Mutations in a nanobody designed against a ScaI family restriction endonuclease

Target, a bacterial ScaI family restriction endonuclease: MLTSPYRGYQEHEWSAITRQLIEEFPLSSEVIISTVEAAWEDLYSSSFGDFRLQIGRDIFLPAQAIGVILERLIAVRLAHQNSGWRGSQTKPEKDIVCTFNERYSFEIKTSSSKNSFYGNRSTGYRSDNRLKSRTGYYLIINYKLPKEDDLERKIWKIRFGWIDDEDWIGQNKPTGQQASIGTKKAGLKLVTLKSSQ

Starting nanobody, numbered sequentially: EVQLQASGGGFVQPGGSLRLSCAASGSISSLDVVGWFRQAPGKEREFVSAIKANDSGISYYADSVKGRFTISRDNSKNTVYLQMNSLRAEDTATYYCAPLGTSYSSGGYNYWGQGTQVTVSS

Backbone model:
Amino acid sequence: MLTSPYRGYQEHEWSAITRQLIEEFPLSSEVIISTVEAAWEDLYSSSFGDFRLQIGRDIFLPAQAIGVILERLIAVRLAHQNSGWRGSQTKPEKDIVCTFNERYSFEIKTSSSKNSFYGNRSTGYRSDNRLKSRTGYYLIINYKLPKEDDLERKIWKIRFGWIDDEDWIGQNKPTGQQASIGTKKAGLKLVTLKSSQ
Amino acid sequence: EVQLQASGGGFVQPGGSLRLSCAASGSISSLDVVGWFRQAPGKEREFVSAIKANDSGISYYADSVKGRFTISRDNSKNTVYLQMNSLRAEDTATYYCAPLGTSYSSGGYNYWGQGTQVTVSS
């Protein structure tokens, strides 16, 4: 059971707590940024088959596909470079597992928008007791994807921090949309590690 | 590139102590986190302890060693130490030190080296 670092503190104290969480995290902001950026470059510099086809030049994938590839590349890079980290092996696990302390395992959320991101719906709409916890550390990556008529690509923003289950705001309907976080809470609980125009 | 070399293992009776050393070929302050891992025969490698190489001194411990092991660093000697007290038979393993949190550009791949053997037996 993951205890919130904000428990017992007032909202005006949360930004200081968030900065302390980033300092205490076993991966520095610089390592997180460089890993994300290297995985991003891997994705777009790789080629497929005899025709040397490339994503972002010849192949234009939807945002969800890019997000899955990026998440996996980040996990493999961390595991190759850093003892104590691996990708998810079972359904209940976070996207990136810290093998020496589950508290430091984190989710990755990606979005092709400049600023928005979304989480999973409440577990109340599923009977599977193995659903991932929504509490813990999150790595948020917003990016611009290339299109056939505009080949520009970049990472808009990389954010990191701790989000509690109750921070997620979803619709009350069973078929409702994905959960989101209020802008004020996102600003208090997430640190922007890097952003671009 | 900074390379890490573990040493200081040996044979010890239960309840005894050992201090392991992890010497770096260059400045350890250029690394993010330095950690100790161990592997017993027939078992998977497991985390033991880690310390941030910067001035914060923040340390991390596996539950199985918390209160018995203490990690420290001496940046002037480019060395990380693992003080192991109240040793138990279950601590018998080859101990490795490795960078944790290092970016891809620092040599790329997880390198474990030879390690140092710790044997706890009566």

All structures and binding effects described here were computed and should not be taken as experimental findings.

Candidate 1. Binding was evaluated for G to A at position 101, in CDR3, which was predicted to help. The starting design had no reliable pose, whereas the mutant docked with A101 against target loop residue L27. The methyl group probably supplied a small hydrophobic contact and restrained the flexible backbone. This became the running best.

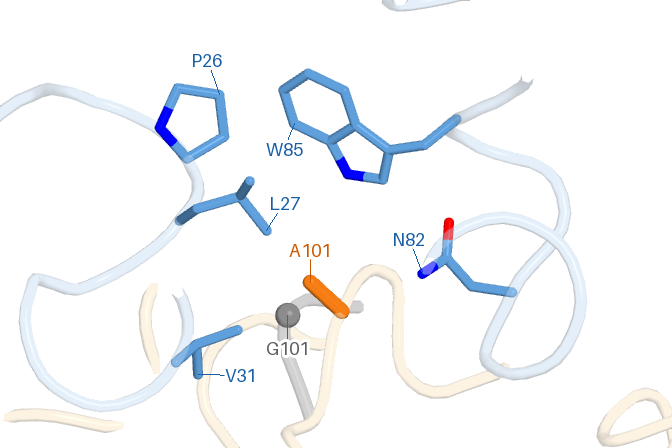
G to A at position 101 near target L27 and V31, with the old side chain gray, the new one orange and target residues blue. In every panel, a dashed line is a polar contact in that particular model; the text follows the consensus of the predictions, so the two can differ.

Candidate 2. For T to L at position 102, in CDR3, the computed verdict was a loss. T102 had rested against target Q81, and with leucine no dependable pose remained. A purely hydrophobic side chain may have been ill suited to this polar loop. The mutation was dropped.

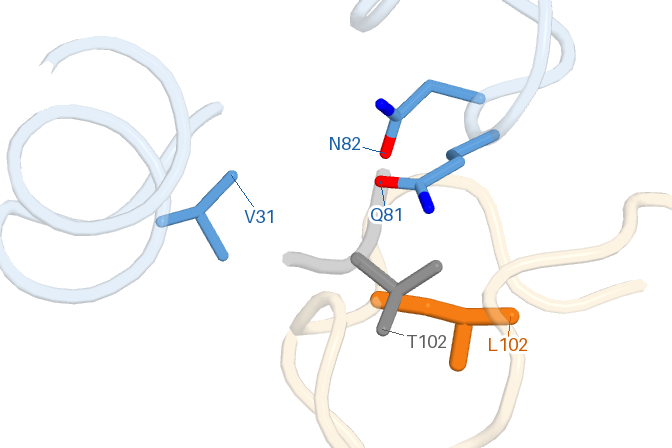
T to L at position 102, with target V31, Q81 and N82.

Candidate 3. The variant with N to D at position 54 (CDR2) and L to Q at position 100 (CDR3) was modelled as strongly affinity-lowering. N54 had made no stable contact, while L100 had leaned on target F100. The pose became uncertain, plausibly because a polar amide suited that aromatic ring poorly, although the mutations were not separated. Neither was kept.

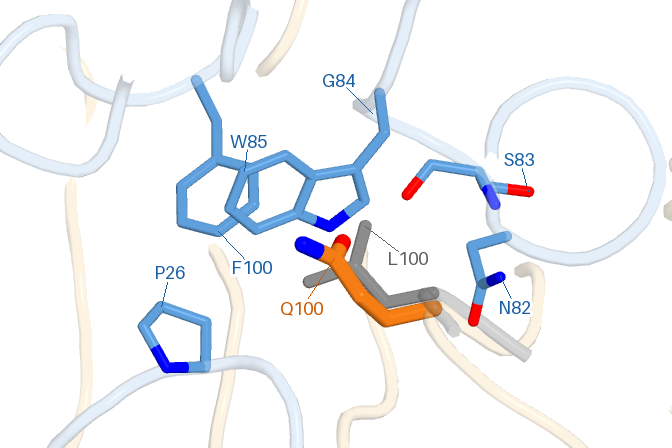
L to Q at position 100, with target W85 and F100.

Candidate 4. Combining I to R at position 58 (CDR2) with L to Q at position 100 was predicted to hurt binding greatly. I58 had lain against target E23 and E24. Arginine might have paired with these acids, but no convincing pose emerged. With L100 also replaced, its own effect remained unknown, and the pair was discarded.

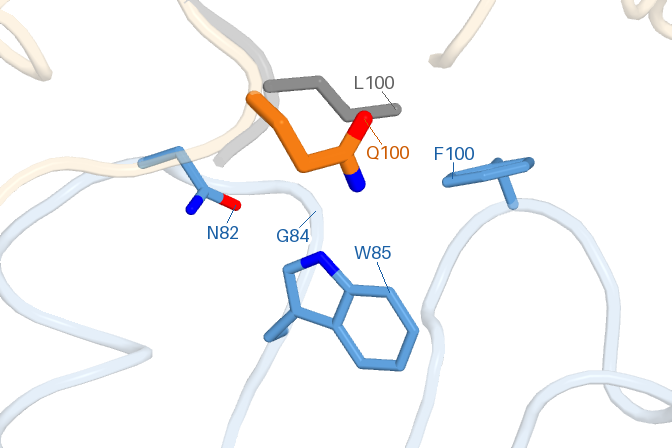
L to Q at position 100, laid onto the earlier design's pose, with target W85 and F100.

Candidate 5. V to D at position 33, in CDR1, returned a large predicted loss. V33 had sat against target P26, and the mutant had no settled pose. Aspartate probably paid a desolvation cost beside the nonpolar proline ring. Valine was retained.

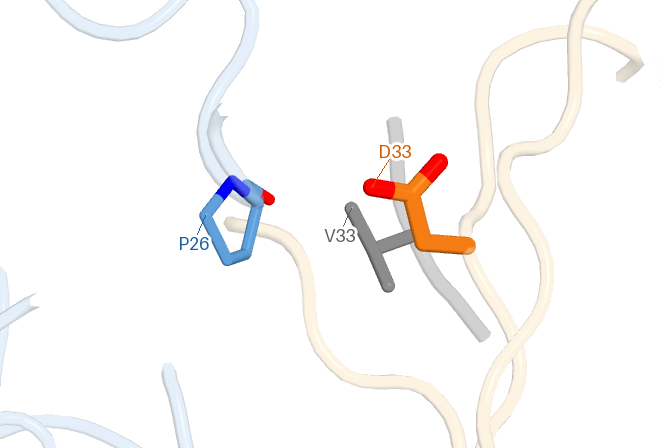
V to D at position 33, with target P26.

Candidate 6. The variant carrying I to L at position 58 and Y to F at position 111 (CDR3) had lower predicted affinity. Y111 had no consistent target contact, so altered branching against target E23 and E24 was one possible cause, though not an isolated one. The complex could no longer be placed reliably, and both mutations were dropped.

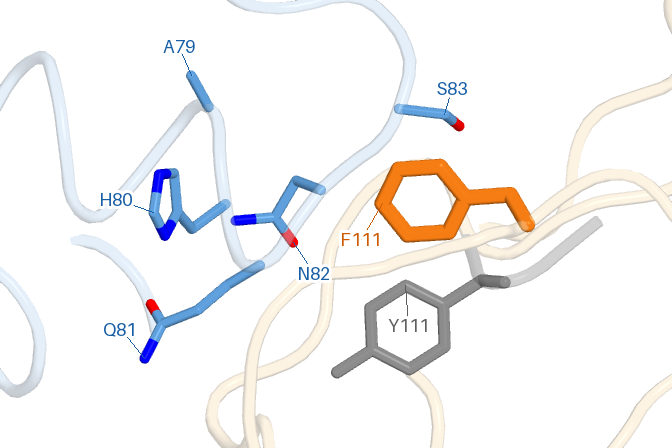
Y to F at position 111, with target residues A79 to S83.

Candidate 7. Binding was assessed for S to L at position 56, in CDR2, which hurt it greatly in the model. S56 had only grazed target E23, yet the mutant lacked a clear pose. Leucine may have been unwelcome beside the acid, but so faint a contact did not explain so large an effect. Serine stayed.

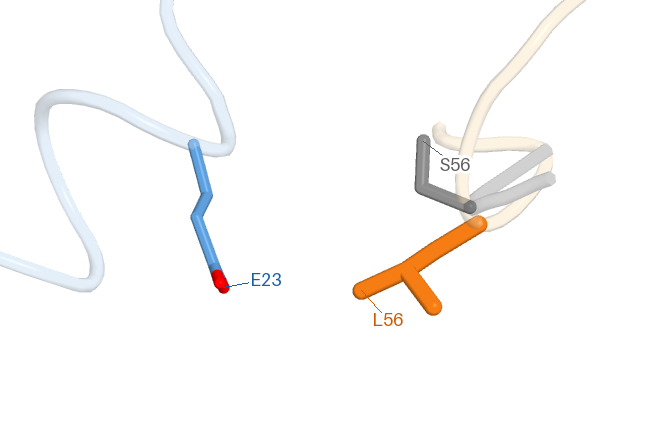
S to L at position 56, with target E23.

Candidate 8. For S to Y at position 103 with Y to R at position 109, both in CDR3, the computed verdict was a large gain. S103 had merely brushed target helix residues E30, V31 and S34, whereas Y103 packed against E30 and V31. R109 touched target H80 more lightly than the tyrosine had, and binder N110 gained a hydrogen bond to target S83. The ring's coverage of the helix was a plausible cause, although neither mutation was tested alone. This became the running best.

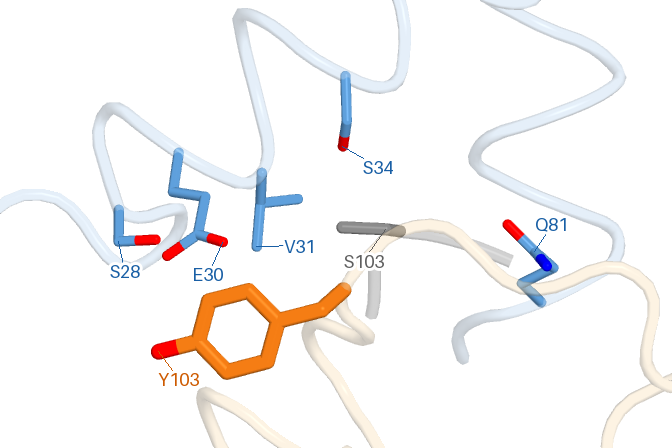
S to Y at position 103, with target E30, V31 and S34.

Candidate 9. The variant with L to Q at position 100 and Y back to S at position 103 was predicted to be sharply affinity-lowering. In the running best, L100 contacted target F100 and made a backbone hydrogen bond to target W85, while Y103 covered target E30 and V31. Replacing both left no reliable pose, consistent with the removal of hydrophobic anchoring. The pair was rejected.

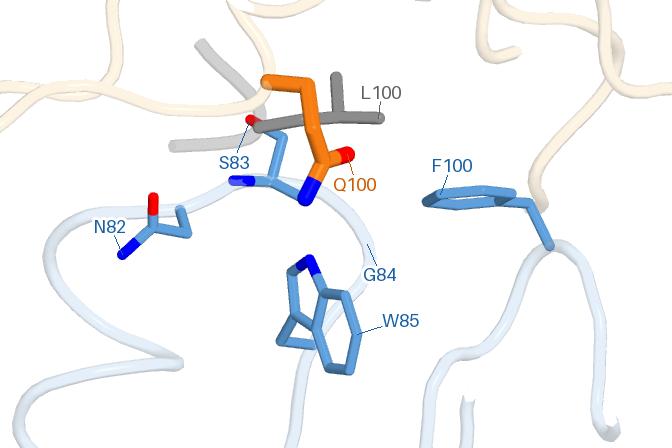
L to Q at position 100, with target G84, W85 and F100.

Candidate 10. A to L at position 53 (CDR2) together with T to K at position 102 was predicted to help binding. Position 53 made no lasting contact before or after. K102 kept the backbone hydrogen bond to target N82 and traded threonine's other bond to N82 for one to the backbone of target Q81, against which it also packed. Unlike leucine, lysine offered a hydrogen-bond donor, which may have suited this loop, though a contribution from L53 could not be excluded. Both mutations entered the running best.

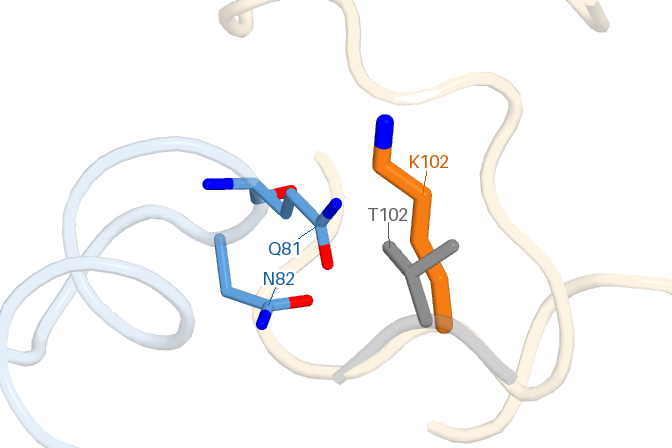
T to K at position 102, with target Q81 and N82.

Candidate 11. For V to Q at position 33 with L to F at position 100, the modelled result was a large loss. Q33 hydrogen-bonded to the backbone of target P26 instead of packing on it. The new phenylalanine left target W85 and F100 for N82 and S83, and binder Y104 met target Q81. Binder D32 lost its packing on target S28 and its bond to that backbone, while binder P99 lost its backbone pairing with target S83. The larger side chains apparently displaced both loops, and neither was kept.

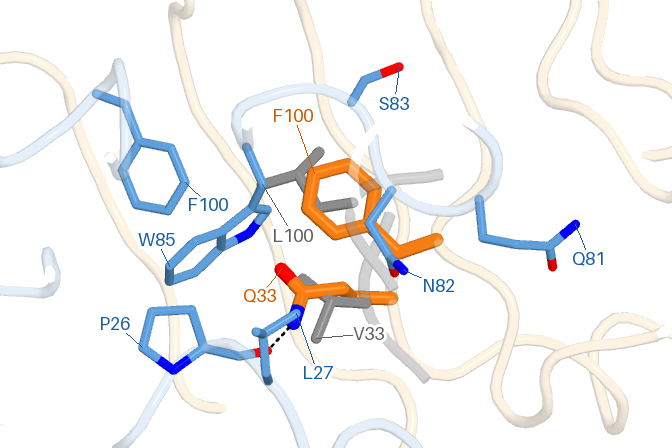
V to Q at position 33 and L to F at position 100, with target P26, N82, S83 and F100.

Candidate 12. The variant with V to F at position 33 and L to V at position 100 was computed to be strongly affinity-lowering. F33 reached target F25 as well as P26, and V100 preserved leucine's contacts. However, binder K52 lost its hydrogen bond to the target F25 backbone, and binder A101 lost contact with target V31 and N82. The bulky ring may have propped the surfaces apart, or valine may have underfilled its site. Both were discarded.

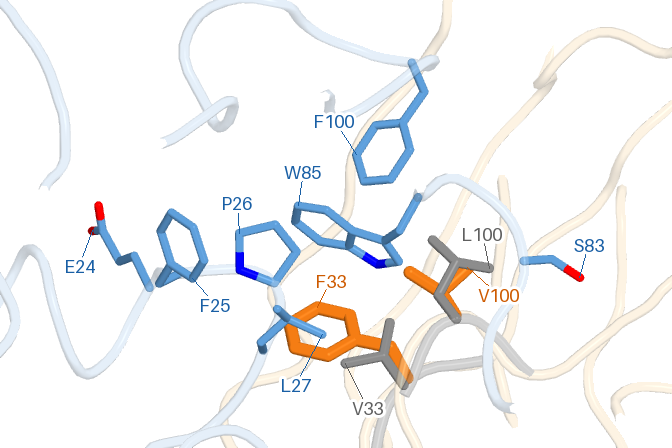
V to F at position 33 and L to V at position 100, with target F25, P26, W85 and F100.

Candidate 13. Binding was evaluated for D to E at position 32 (CDR1) with Y to F at position 103, which was predicted to hurt greatly. F103 kept tyrosine's packing on target E30 and V31. E32 still hydrogen-bonded to the side chain of target S28, but lost the bond to its backbone and approached the like charge of target E30. Binder V33 and A101 left target P26 and V31, respectively, although binder K52 gained contact with P26. The longer acid seemed the likelier cause, but was not isolated. Neither mutation was retained.

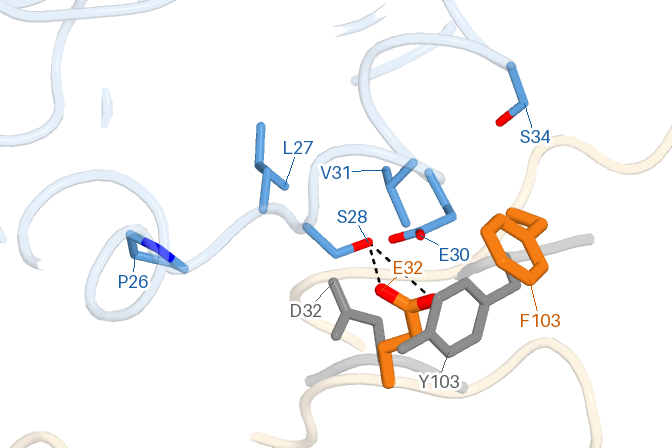
D to E at position 32 and Y to F at position 103, with target S28, E30 and V31.

Candidate 14. L to Y at position 100 gave a large computed loss. Y100 kept leucine's contacts, spread over target S83, G84 and W85, and hydrogen-bonded to the G84 backbone. Binder Y60, P99 and N110 also gained contacts, but neighboring A101 lost its packing on target L27 and V31 and its backbone bond to target N82. The ring probably fitted only by unseating A101, so more local contact did not mean a better design. Leucine stayed.

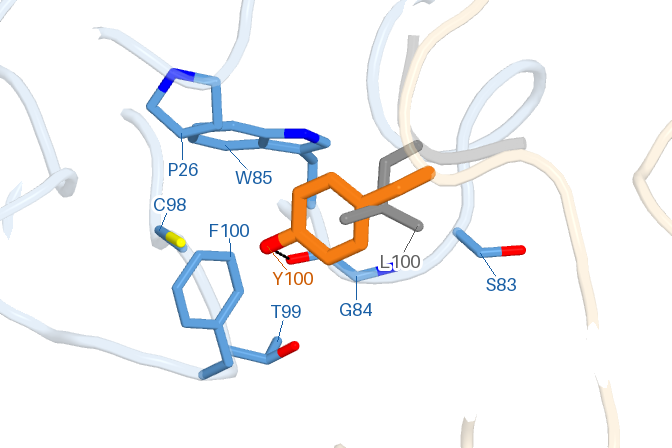
L to Y at position 100, with target S83, G84, W85 and F100.

Candidate 15. The variant with L to F at position 100 and R back to Y at position 109 had lower predicted affinity. The phenylalanine contacted target P26, S83, G84, W85 and F100, while Y109 packed on target H80 without arginine's hydrogen bond. Binder V33 left target P26, binder A101 left target L27, and binder K102 lost its bond to target Q81. Crowding by a ring at position 100 was again plausible, though not separable from the change at 109. Both were dropped.

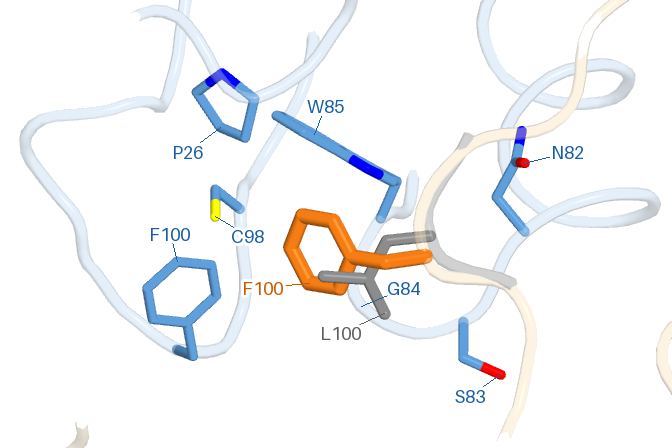
L to F at position 100, with target P26, G84, W85 and F100.

The best design overall was candidate 10, which had a confidently modelled interface and was predicted to bind far better than the start. It carried A to L at position 53, G to A at 101, T to K at 102, S to Y at 103 and Y to R at 109.

Final nanobody: EVQLQASGGGFVQPGGSLRLSCAASGSISSLDVVGWFRQAPGKEREFVSAIKLNDSGISYYADSVKGRFTISRDNSKNTVYLQMNSLRAEDTATYYCAPLAKYYSSGGRNYWGQGTQVTVSS

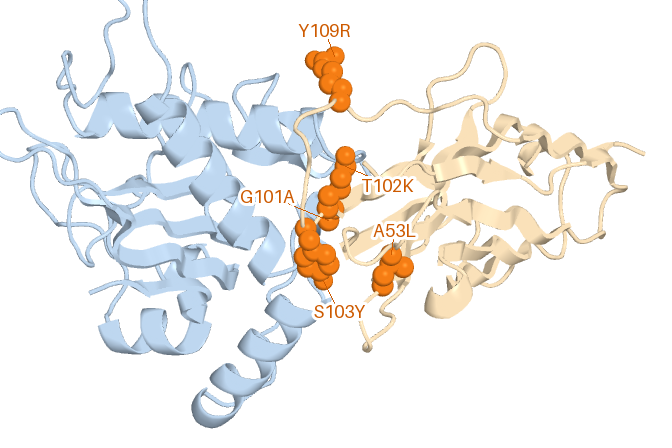
The whole final complex, with the target pale blue, the binder pale orange and side chains that differ from the start as orange spheres.

The predictions favored a CDR3 whose backbone hydrogen-bonded to target H80, N82, S83 and W85. Its preferred side chains were leucine at 100 against target F100, a small alanine at 101 against L27 and V31, and tyrosine at 103 over E30 and V31. Long hydrogen-bond donors at 102 and 109 reached target Q81 and H80, although the mutations at 102, 103 and 109 were favored only within pairs.

In CDR1, the models favored a short acid at 32 for target S28 and a compact hydrophobic residue at 33 for P26. Binder K52, I58 and Y60 held the target stretch from E23 to P26, while framework F37, F47 and W112 covered target S83 and F100. The predictions argued against leucine at 56 or 102, polar or bulky replacements at 33 and 100, and probably a longer acid near target E30. Added contacts were not favored when they came at the cost of their neighbors' fit.